The target is an ESAT-6-like protein from Chloroflexota, and the sequence used may represent a single domain. Its site is almost entirely helical, with aliphatic and aromatic side chains interspersed with charged and polar ones.

Target sequence: MDKVQMKYEELEQIATRLAEWSSRTQAAGQKFRQQFQVLQGGGWIGRGFDKFADESESLLLPAVQKLEDVLEQVSNIIRQSVERMQQAEEEARGRFNF

The starting design is an 82-residue helical minibinder: SDKKLEKKMKKFIKLAEDPDSKPEDIEKAGIKILFNLLGKDDVKELLKDLKEAAEKFPDAGDKKFKELEKMLEEELEEMEED

Predicted structure:
């Protein structure tokens, strides 16, 4: 296995791990919402901000979505770039089936 | 039970209720809470994976990617300071 193929395998593994982090972010978002509700229901925030706490929960979803999207986008960019580099190497070797 | 998580959640709520807060600041506070929920070891592993991606594939490094690395580094320093 040559060094170029090992490099592409490493990049594919990085892209897979970033996609897994995106999935873990989604799961953490659910736990985030559960923890927010526990704090609100337990009263340990210490102030009567229950009205604003409900509004603040709706702001959590955009933050979770932003991180999830960044990780997924970077994973997709890496995978697409590996595919382009492999195609460019195939063309440079002059082997076309067209 | 995590006092650091409680402090971050209180800060998030105060930013959200303040009409002068910028949307970017509210978003960053929310993301820092998510990093706390992941935990120190997962934050280290994520930062390692992001740095490896940036080193081996520099074209992936847009502004959002670099900002994420910076936020992870800052959160990891806070976790190591207790």
């Amino acid at each position: 296995m040559d060094k170029v193929q090992m490099k592409y395998e490493e990049l594919e593994q990085i892209a897979t791990r970033l996609a897994e982090w995106s999935s873990r972010t989604q799961a953490a978002g659910q736990k985030f919402r559960q923890q927010f509700q526990v704090l609100q229901g337990g009263g340990w925030i210490g102030r009567g901000f229950d009205k604003f706490a409900d509004e603040s929960e709706s702001l959590l979803l955009p933050a979770v979505q932003k991180l999830e999207d960044v990780l997924e986008q970077v994973s997709n960019i890496i995978r697409q770039s590996v595919e382009r580099m492999q195609q460019a190497e195939e063309e440079a070797r002059g082997r076309f089936n067209f | 039970s995590d006092k650091k998580l409680e402090k971050k959640m209180k800060k998030f709520i105060k930013l959200a209720e303040d009409p002068d807060s910028k949307p970017e600041d509210i978003e960053k506070a929310g993301i820092k809470i998510l990093f706390n929920l992941l935990g120190k070891d997962d934050v280290k592993e994520l930062l390692k994976d992001l740095k490896e991606a940036a080193e081996k594939f520099p074209d992936a490094g847009d502004k959002k990617f670099k900002e994420l690395e910076k936020m992870l580094e800052e959160e990891l320093e806070e976790m190591e300071e207790d």

All structures and effects on binding described here are computed by a predictive model, not measured. Each step makes substitutions in the parent, the best binder up to that point.

## Step 1: I26M, D42I, A60V

Combining I26M, D42I and A60V, in helices 2, 3 and 4, is predicted to impair binding, and the parent is kept. In the parent, Ile26 rests on target Leu59, Asp42 meets target Trp21 and pairs with Arg24, and Ala60 is peripheral. Losing the salt bridge may matter, but the variant cannot be placed reliably enough to tell.

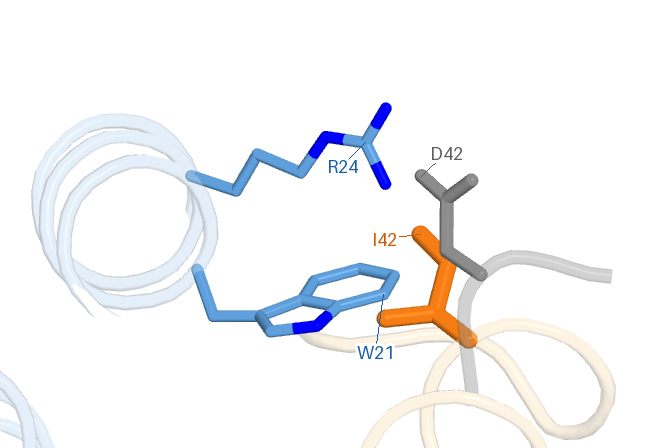
D42I beside target Trp21 and Arg24, with the old side chain gray, the new one orange and target residues blue. Throughout, dashed lines are the polar contacts of just the one model drawn; the text goes by what most predictions agree on, which may be fewer bonds.

## Step 2: L38M

With L38M in helix 2, computed binding goes up sharply, and the variant becomes the parent. Leu38 lay against target Ala28, whereas methionine reaches Thr25. Binder helix 1 also gains contacts with target Gln35 and Leu39. The flexible, unbranched side chain may let the helices settle together more comfortably, although the local contacts alone do not explain so large a gain.

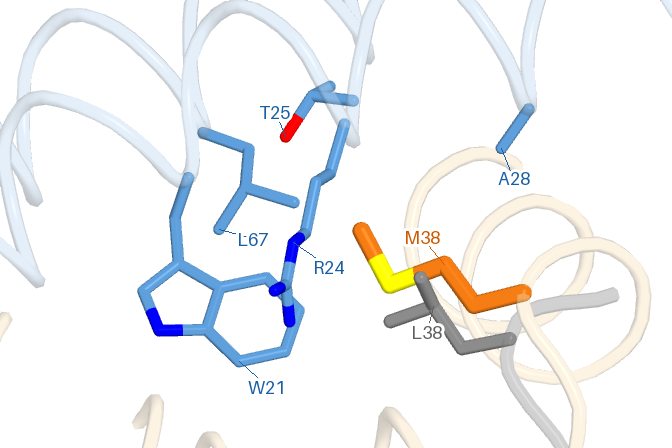
L38M among target Trp21, Arg24, Thr25, Ala28 and Leu67.

## Step 3: I13R, L46M, K64Y

The variant carrying I13R, L46M and K64Y is predicted to bind better and is carried forward. In helix 1, position 13 trades target Phe36, Trp44 and Leu59 for Phe52. In helix 3, Met46 keeps target Trp21 and adds Leu67 and Leu71. In helix 4, Tyr64 removes a positive charge near target Lys66 and lies against Gln73, Val74 and Ile77. Reduced repulsion and broader packing are plausible contributors, but their shares cannot be separated.

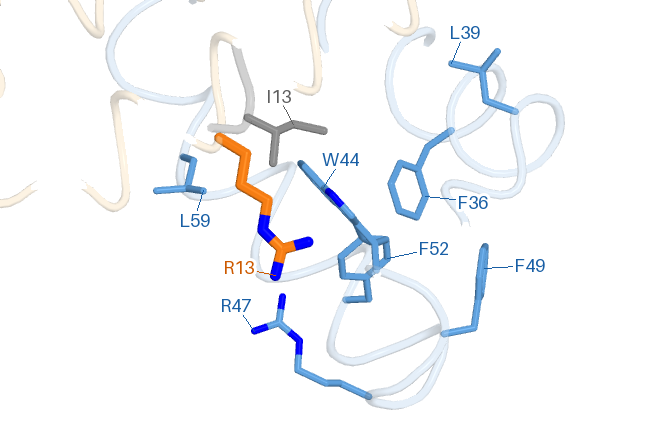
I13R with target residues including Phe36, Trp44, Phe52 and Leu59.

## Step 4: D2E, F57V, Y64E

Predicted affinity is about the same after D2E, F57V and Y64E, so the parent stands. Binder position 2 only grazes target Leu39 in either form. Shrinking the binder's loop residue Phe57 preserves contact with target Ile78 but gives up Leu11 and Ser81, while Glu64 exchanges the tyrosine's packing for a salt bridge to target Lys66. The charge pair may offset the lost packing.

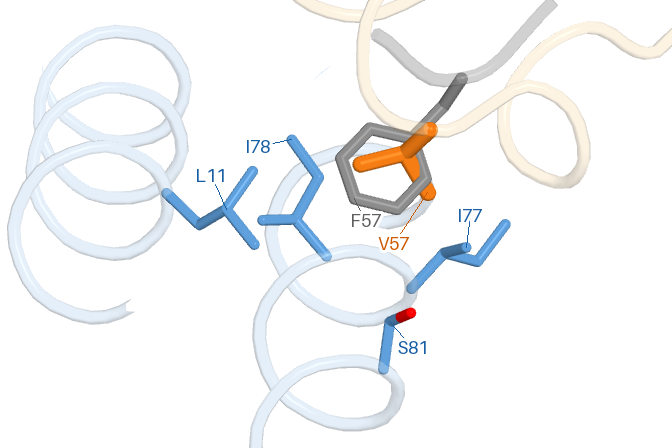
F57V near target Leu11, Ile77, Ile78 and Ser81.

## Step 5: D59E

D59E in helix 4 leaves computed binding essentially unchanged and is not retained. Neither acidic side chain makes lasting contact with the target, which fits a neutral result despite small rearrangements elsewhere.

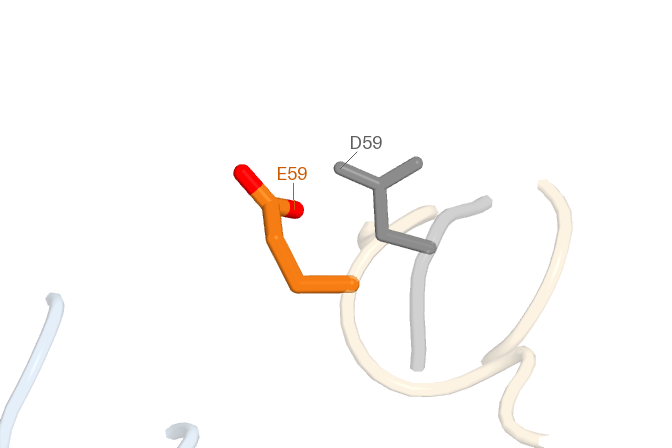
D59E, with no target residue near enough to be drawn.

## Step 6: E6M, L37V, F65T

Predicted affinity increases with E6M, L37V and F65T, and all three enter the parent. In helix 1, Glu6 hardly reached the target, whereas methionine lies against target Phe36 and Trp44, aromatic rings that suit a pliable nonpolar chain. Binder Val37 keeps target Ala28 and Phe32 but releases Gln35. In helix 4, Thr65 keeps target Val74 but loses Leu18, Val70 and Leu71. The methionine packing may outweigh these losses, though it is not tested alone.

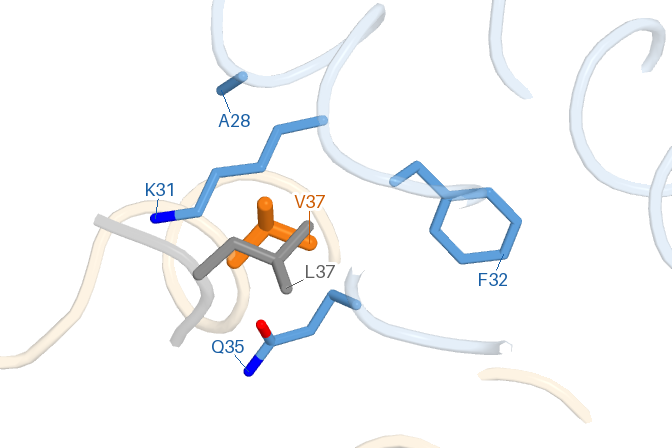
L37V facing target Ala28, Lys31, Phe32 and Gln35.

## Step 7: E27Y, I31V, K56Q

E27Y, I31V and K56Q together have little effect on predicted binding and are set aside. In helix 2, Tyr27 extends from target Lys66 to Ala63 and Leu67, while the shorter Val31 keeps target Leu67 and loses Ala63. In helix 3, Gln56 meets target Leu11 and Ile14 as lysine did. Packing appears mainly to be redistributed.

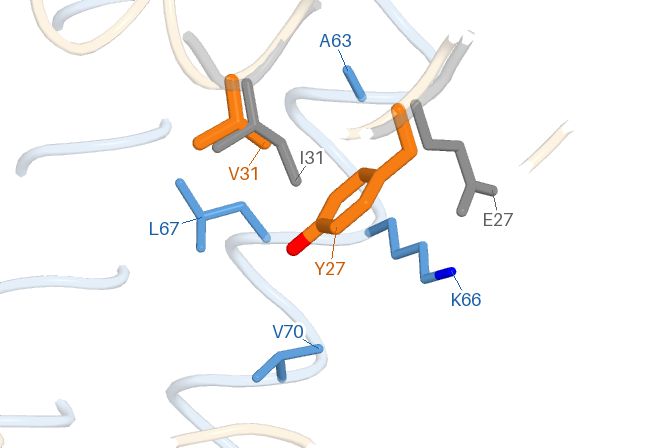
E27Y and I31V alongside target Ala63, Lys66, Leu67 and Val70.

## Step 8: K3A, E45W, L50K

Computed binding goes down steeply with K3A, E45W and L50K, and the variant is dropped. Binder position 3 stays off the interface, and position 45 still touches target Trp21. In helix 3, Lys50 largely loses the leucine's contact with target Leu18, and binder Tyr64 also loses its packing. A charge beside nonpolar target Leu18 and Val74 is a likely cause, since it would shed water without gaining a partner.

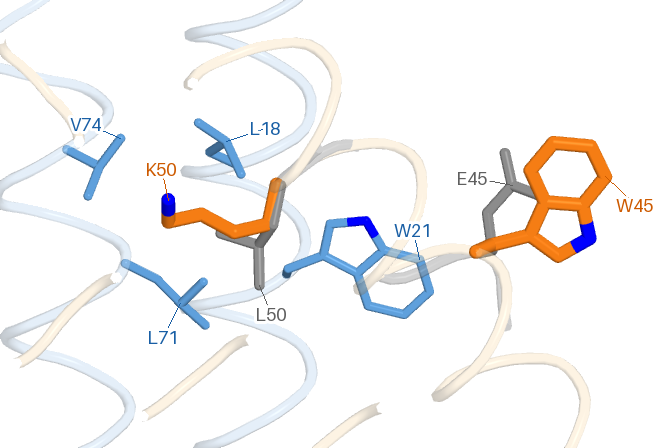
L50K and E45W with target Leu18, Trp21, Leu71 and Val74.

## Step 9: L34I

The L34I variant is predicted to bind about as well as the parent, which remains in place. This helix 2 residue keeps target Val64 and loses Ala63, suggesting that a differently branched hydrophobic side chain of equal size is tolerated.

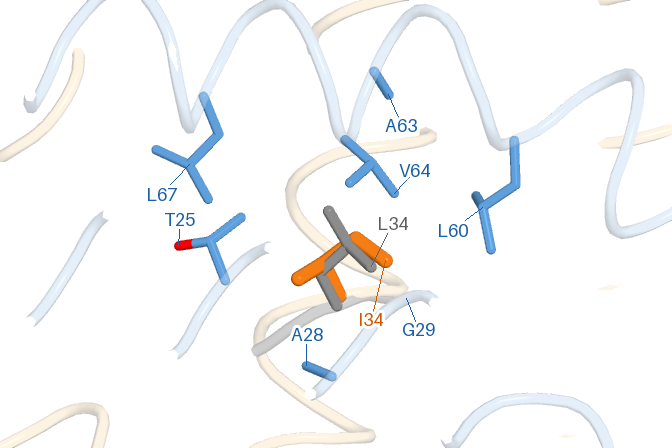
L34I amid target residues including Ala28, Leu60, Ala63 and Val64.

## Step 10: V37Q

V37Q in helix 2 makes the design less likely to bind, by the model, and is rejected. Valine sits against target Ala28 and Phe32, while glutamine instead hydrogen-bonds to Gln35. Binder Met6 also loses target Phe36. The polar contact apparently cannot replace the nonpolar packing that both leucine and valine supply here.

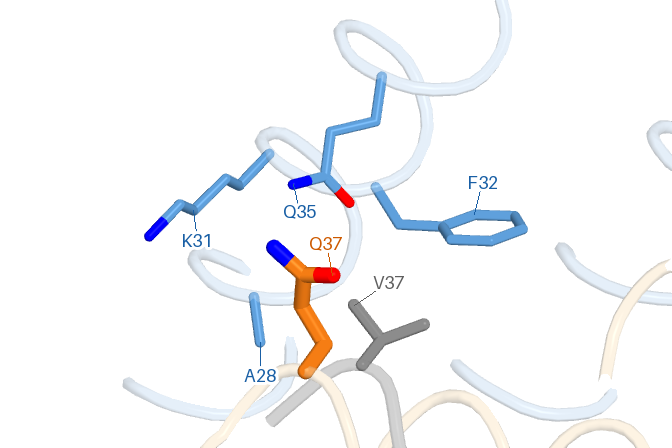
V37Q next to target Ala28, Lys31, Phe32 and Gln35.

## Step 11: E45F

After E45F in helix 3, predicted affinity holds steady and the parent is kept. Phenylalanine contacts target Trp21 just as glutamate did, so an aromatic ring offers no evident advantage at this position.

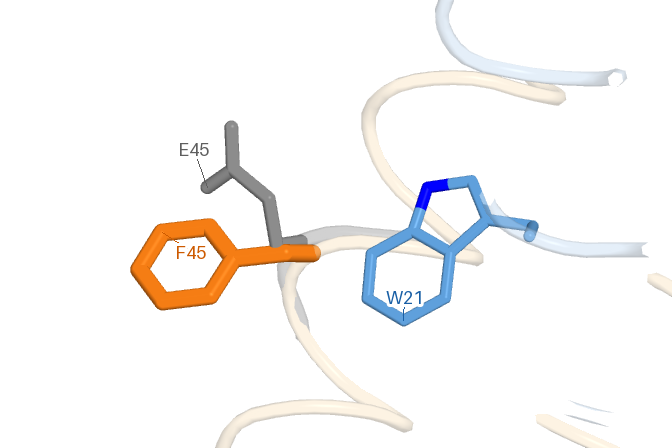
E45F beside target Trp21.

## Step 12: F12V, R13I, L68F

The combination of F12V, R13I and L68F is predicted to bind worse and is discarded. Binder Arg13 had formed a salt bridge with target Glu55 and hydrogen bonds to Ser56 and the Phe52 backbone. Isoleucine can make none of these and, in a shifted pose, meets target Trp44, Gly48 and Phe49. Binder position 12 leaves target Leu59 and Leu60 for Phe52, while Phe68 in helix 4 adds target Lys66 to Leu67. Disturbed anchoring of helix 1 may explain the decline.

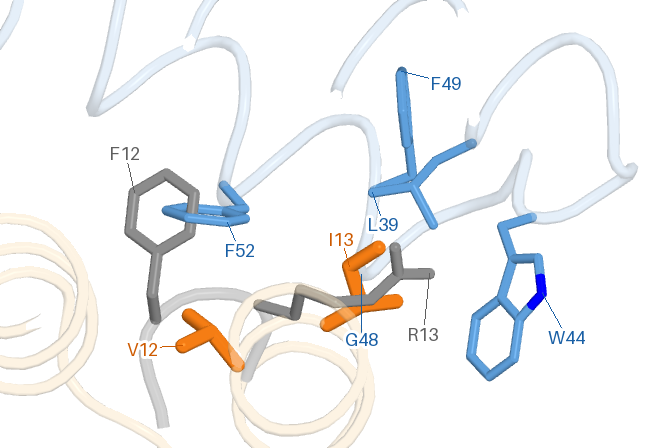
R13I and F12V near target Trp44, Gly48, Phe49 and Phe52, with the old binder overlaid on the new pose.

## Step 13: D2M, I31D, D49F

D2M, I31D and D49F are predicted to impair binding severely and are not adopted. No dependable pose emerges, so only the parent's contacts offer clues. Binder Ile31 covers target Ala63 and Leu67, an unfavorable setting for a carboxylate. Asp49 in helix 3 pairs with target Arg17 and hydrogen-bonds to Trp21, roles phenylalanine cannot fill. Either change could be costly, whereas binder position 2 is marginal to the interface.

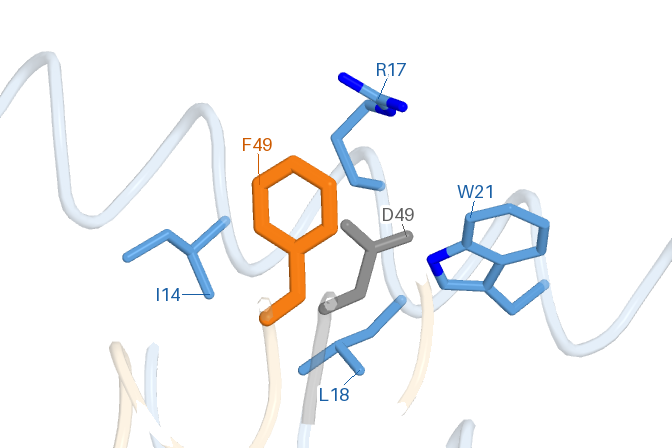
D49F with target Ile14, Arg17, Leu18 and Trp21.

## Step 14: D2E, R13F, I33V

Computed binding stays level with D2E, R13F and I33V, leaving the parent unchanged. Binder Phe13 replaces the arginine's polar bonds with packing against target Phe32, Phe49, Phe52, Ser56 and Leu59. Val33 in helix 2 touches target Phe32 as well as Leu60, and binder Glu2 remains peripheral. A large ring may compensate for the lost bonds in a way the smaller isoleucine does not.

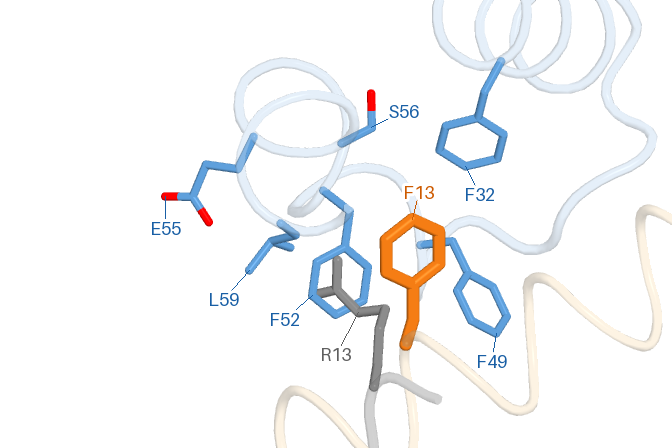
R13F among target Phe32, Phe49, Phe52, Glu55, Ser56 and Leu59.

## Step 15: Y64D

Y64D makes no appreciable difference to predicted affinity and is not carried forward. The helix 4 aspartate gives up target Gln73, Val74 and Ile77, but touches Val70 and forms a salt bridge with Lys66. As with glutamate in step 4, charge pairing seems a fair exchange for aromatic packing.

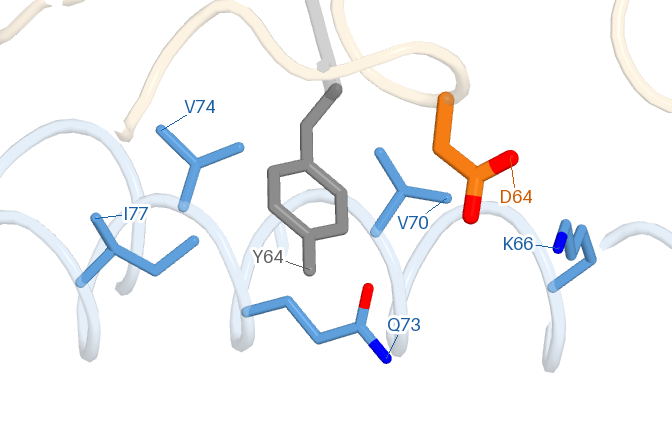
Y64D near target Lys66, Val70, Gln73, Val74 and Ile77.

## Step 16: D49L, L50F, A60D

Predicted affinity decreases greatly with D49L, L50F and A60D, so the parent is retained. Binder Leu49 touches target Ile14, Arg17 and Leu18 but forfeits the aspartate's salt bridge and hydrogen bond. Binder Phe50 adds target Leu71, and Asp60 hydrogen-bonds to target Ser81, yet binder Arg13 loses its hydrogen bonds. Together with step 13, this suggests that the polar contacts of Asp49 matter, although neither step isolates them.

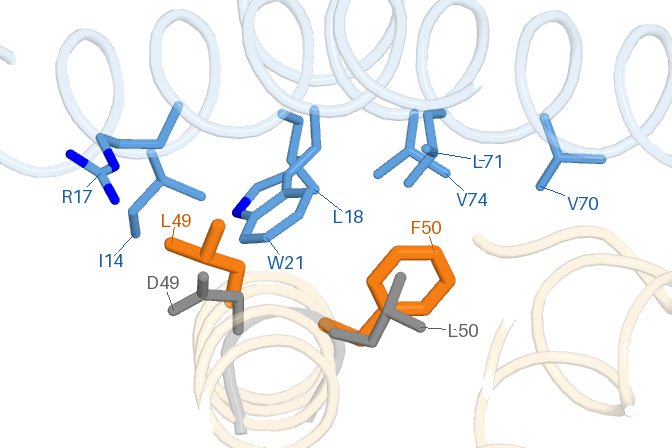
D49L and L50F with target residues including Ile14, Arg17, Leu18, Trp21 and Leu71.

## Step 17: L34K, D42L, M46A

By the model, a binder with L34K, D42L and M46A is far less likely to bind, and the parent stays. The variant's placement is too uncertain to assign contacts. In the parent, Leu34 sits on target Ala63 and Val64, while Asp42 and Met46 both touch target Trp21. A charge on the nonpolar patch and reduced packing around the tryptophan could each contribute.

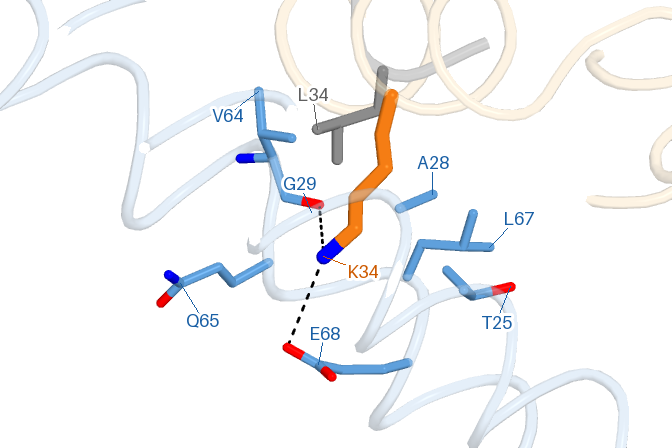
L34K surrounded by target residues including Thr25, Ala28, Val64 and Leu67.

## The final design and the target's preferences

The best design comes from step 6. It carries E6M, I13R, L37V, L38M, L46M, K64Y and F65T, and is predicted to bind far better than the start, with a confidently modelled interface.

Final sequence: SDKKLMKKMKKFRKLAEDPDSKPEDIEKAGIKILFNVMGKDDVKEMLKDLKEAAEKFPDAGDKYTKELEKMLEEELEEMEED

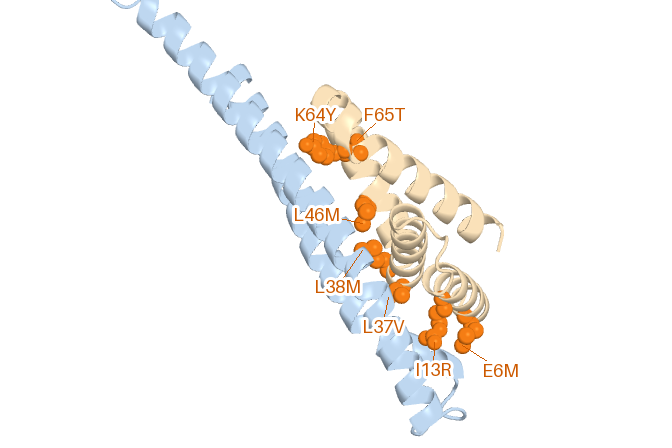
The final complex, with the target pale blue, the binder pale orange and side chains that differ from the start as orange spheres.

The predictions favor a broad nonpolar face spanning the binder's four helices. In helix 1, Met6, Met9 and Phe12 cover the target's aromatic residues along with its Leu59 and Leu60. In helix 2, Ile31, Ile33, Leu34 and Val37 provide aliphatic packing and appear to tolerate conservative changes. Binder Met46, Leu50, Phe57 and Leu68 extend this face. Methionine at 38 gives the only predicted gain traced to a single substitution, though it has no steady target contact in the final model and may act indirectly.

Polar side chains are favored where the target offers partners: binder Asp49 with target Arg17 and Trp21, binder Glu52 with target Arg17, and binder Arg13 with target Glu55 and Ser56. Position 13 also appears to accept phenylalanine, position 64 takes tyrosine or an acid, and positions 45 and 59 tolerate the single substitutions tried.

The predictions argue against glutamine at binder position 37. With less certainty, because the substitutions came in groups, they also disfavor charges at 31, 34 and 50, hydrophobic replacements for Asp42 or Asp49, and smaller aliphatic side chains at 12 and 13 together.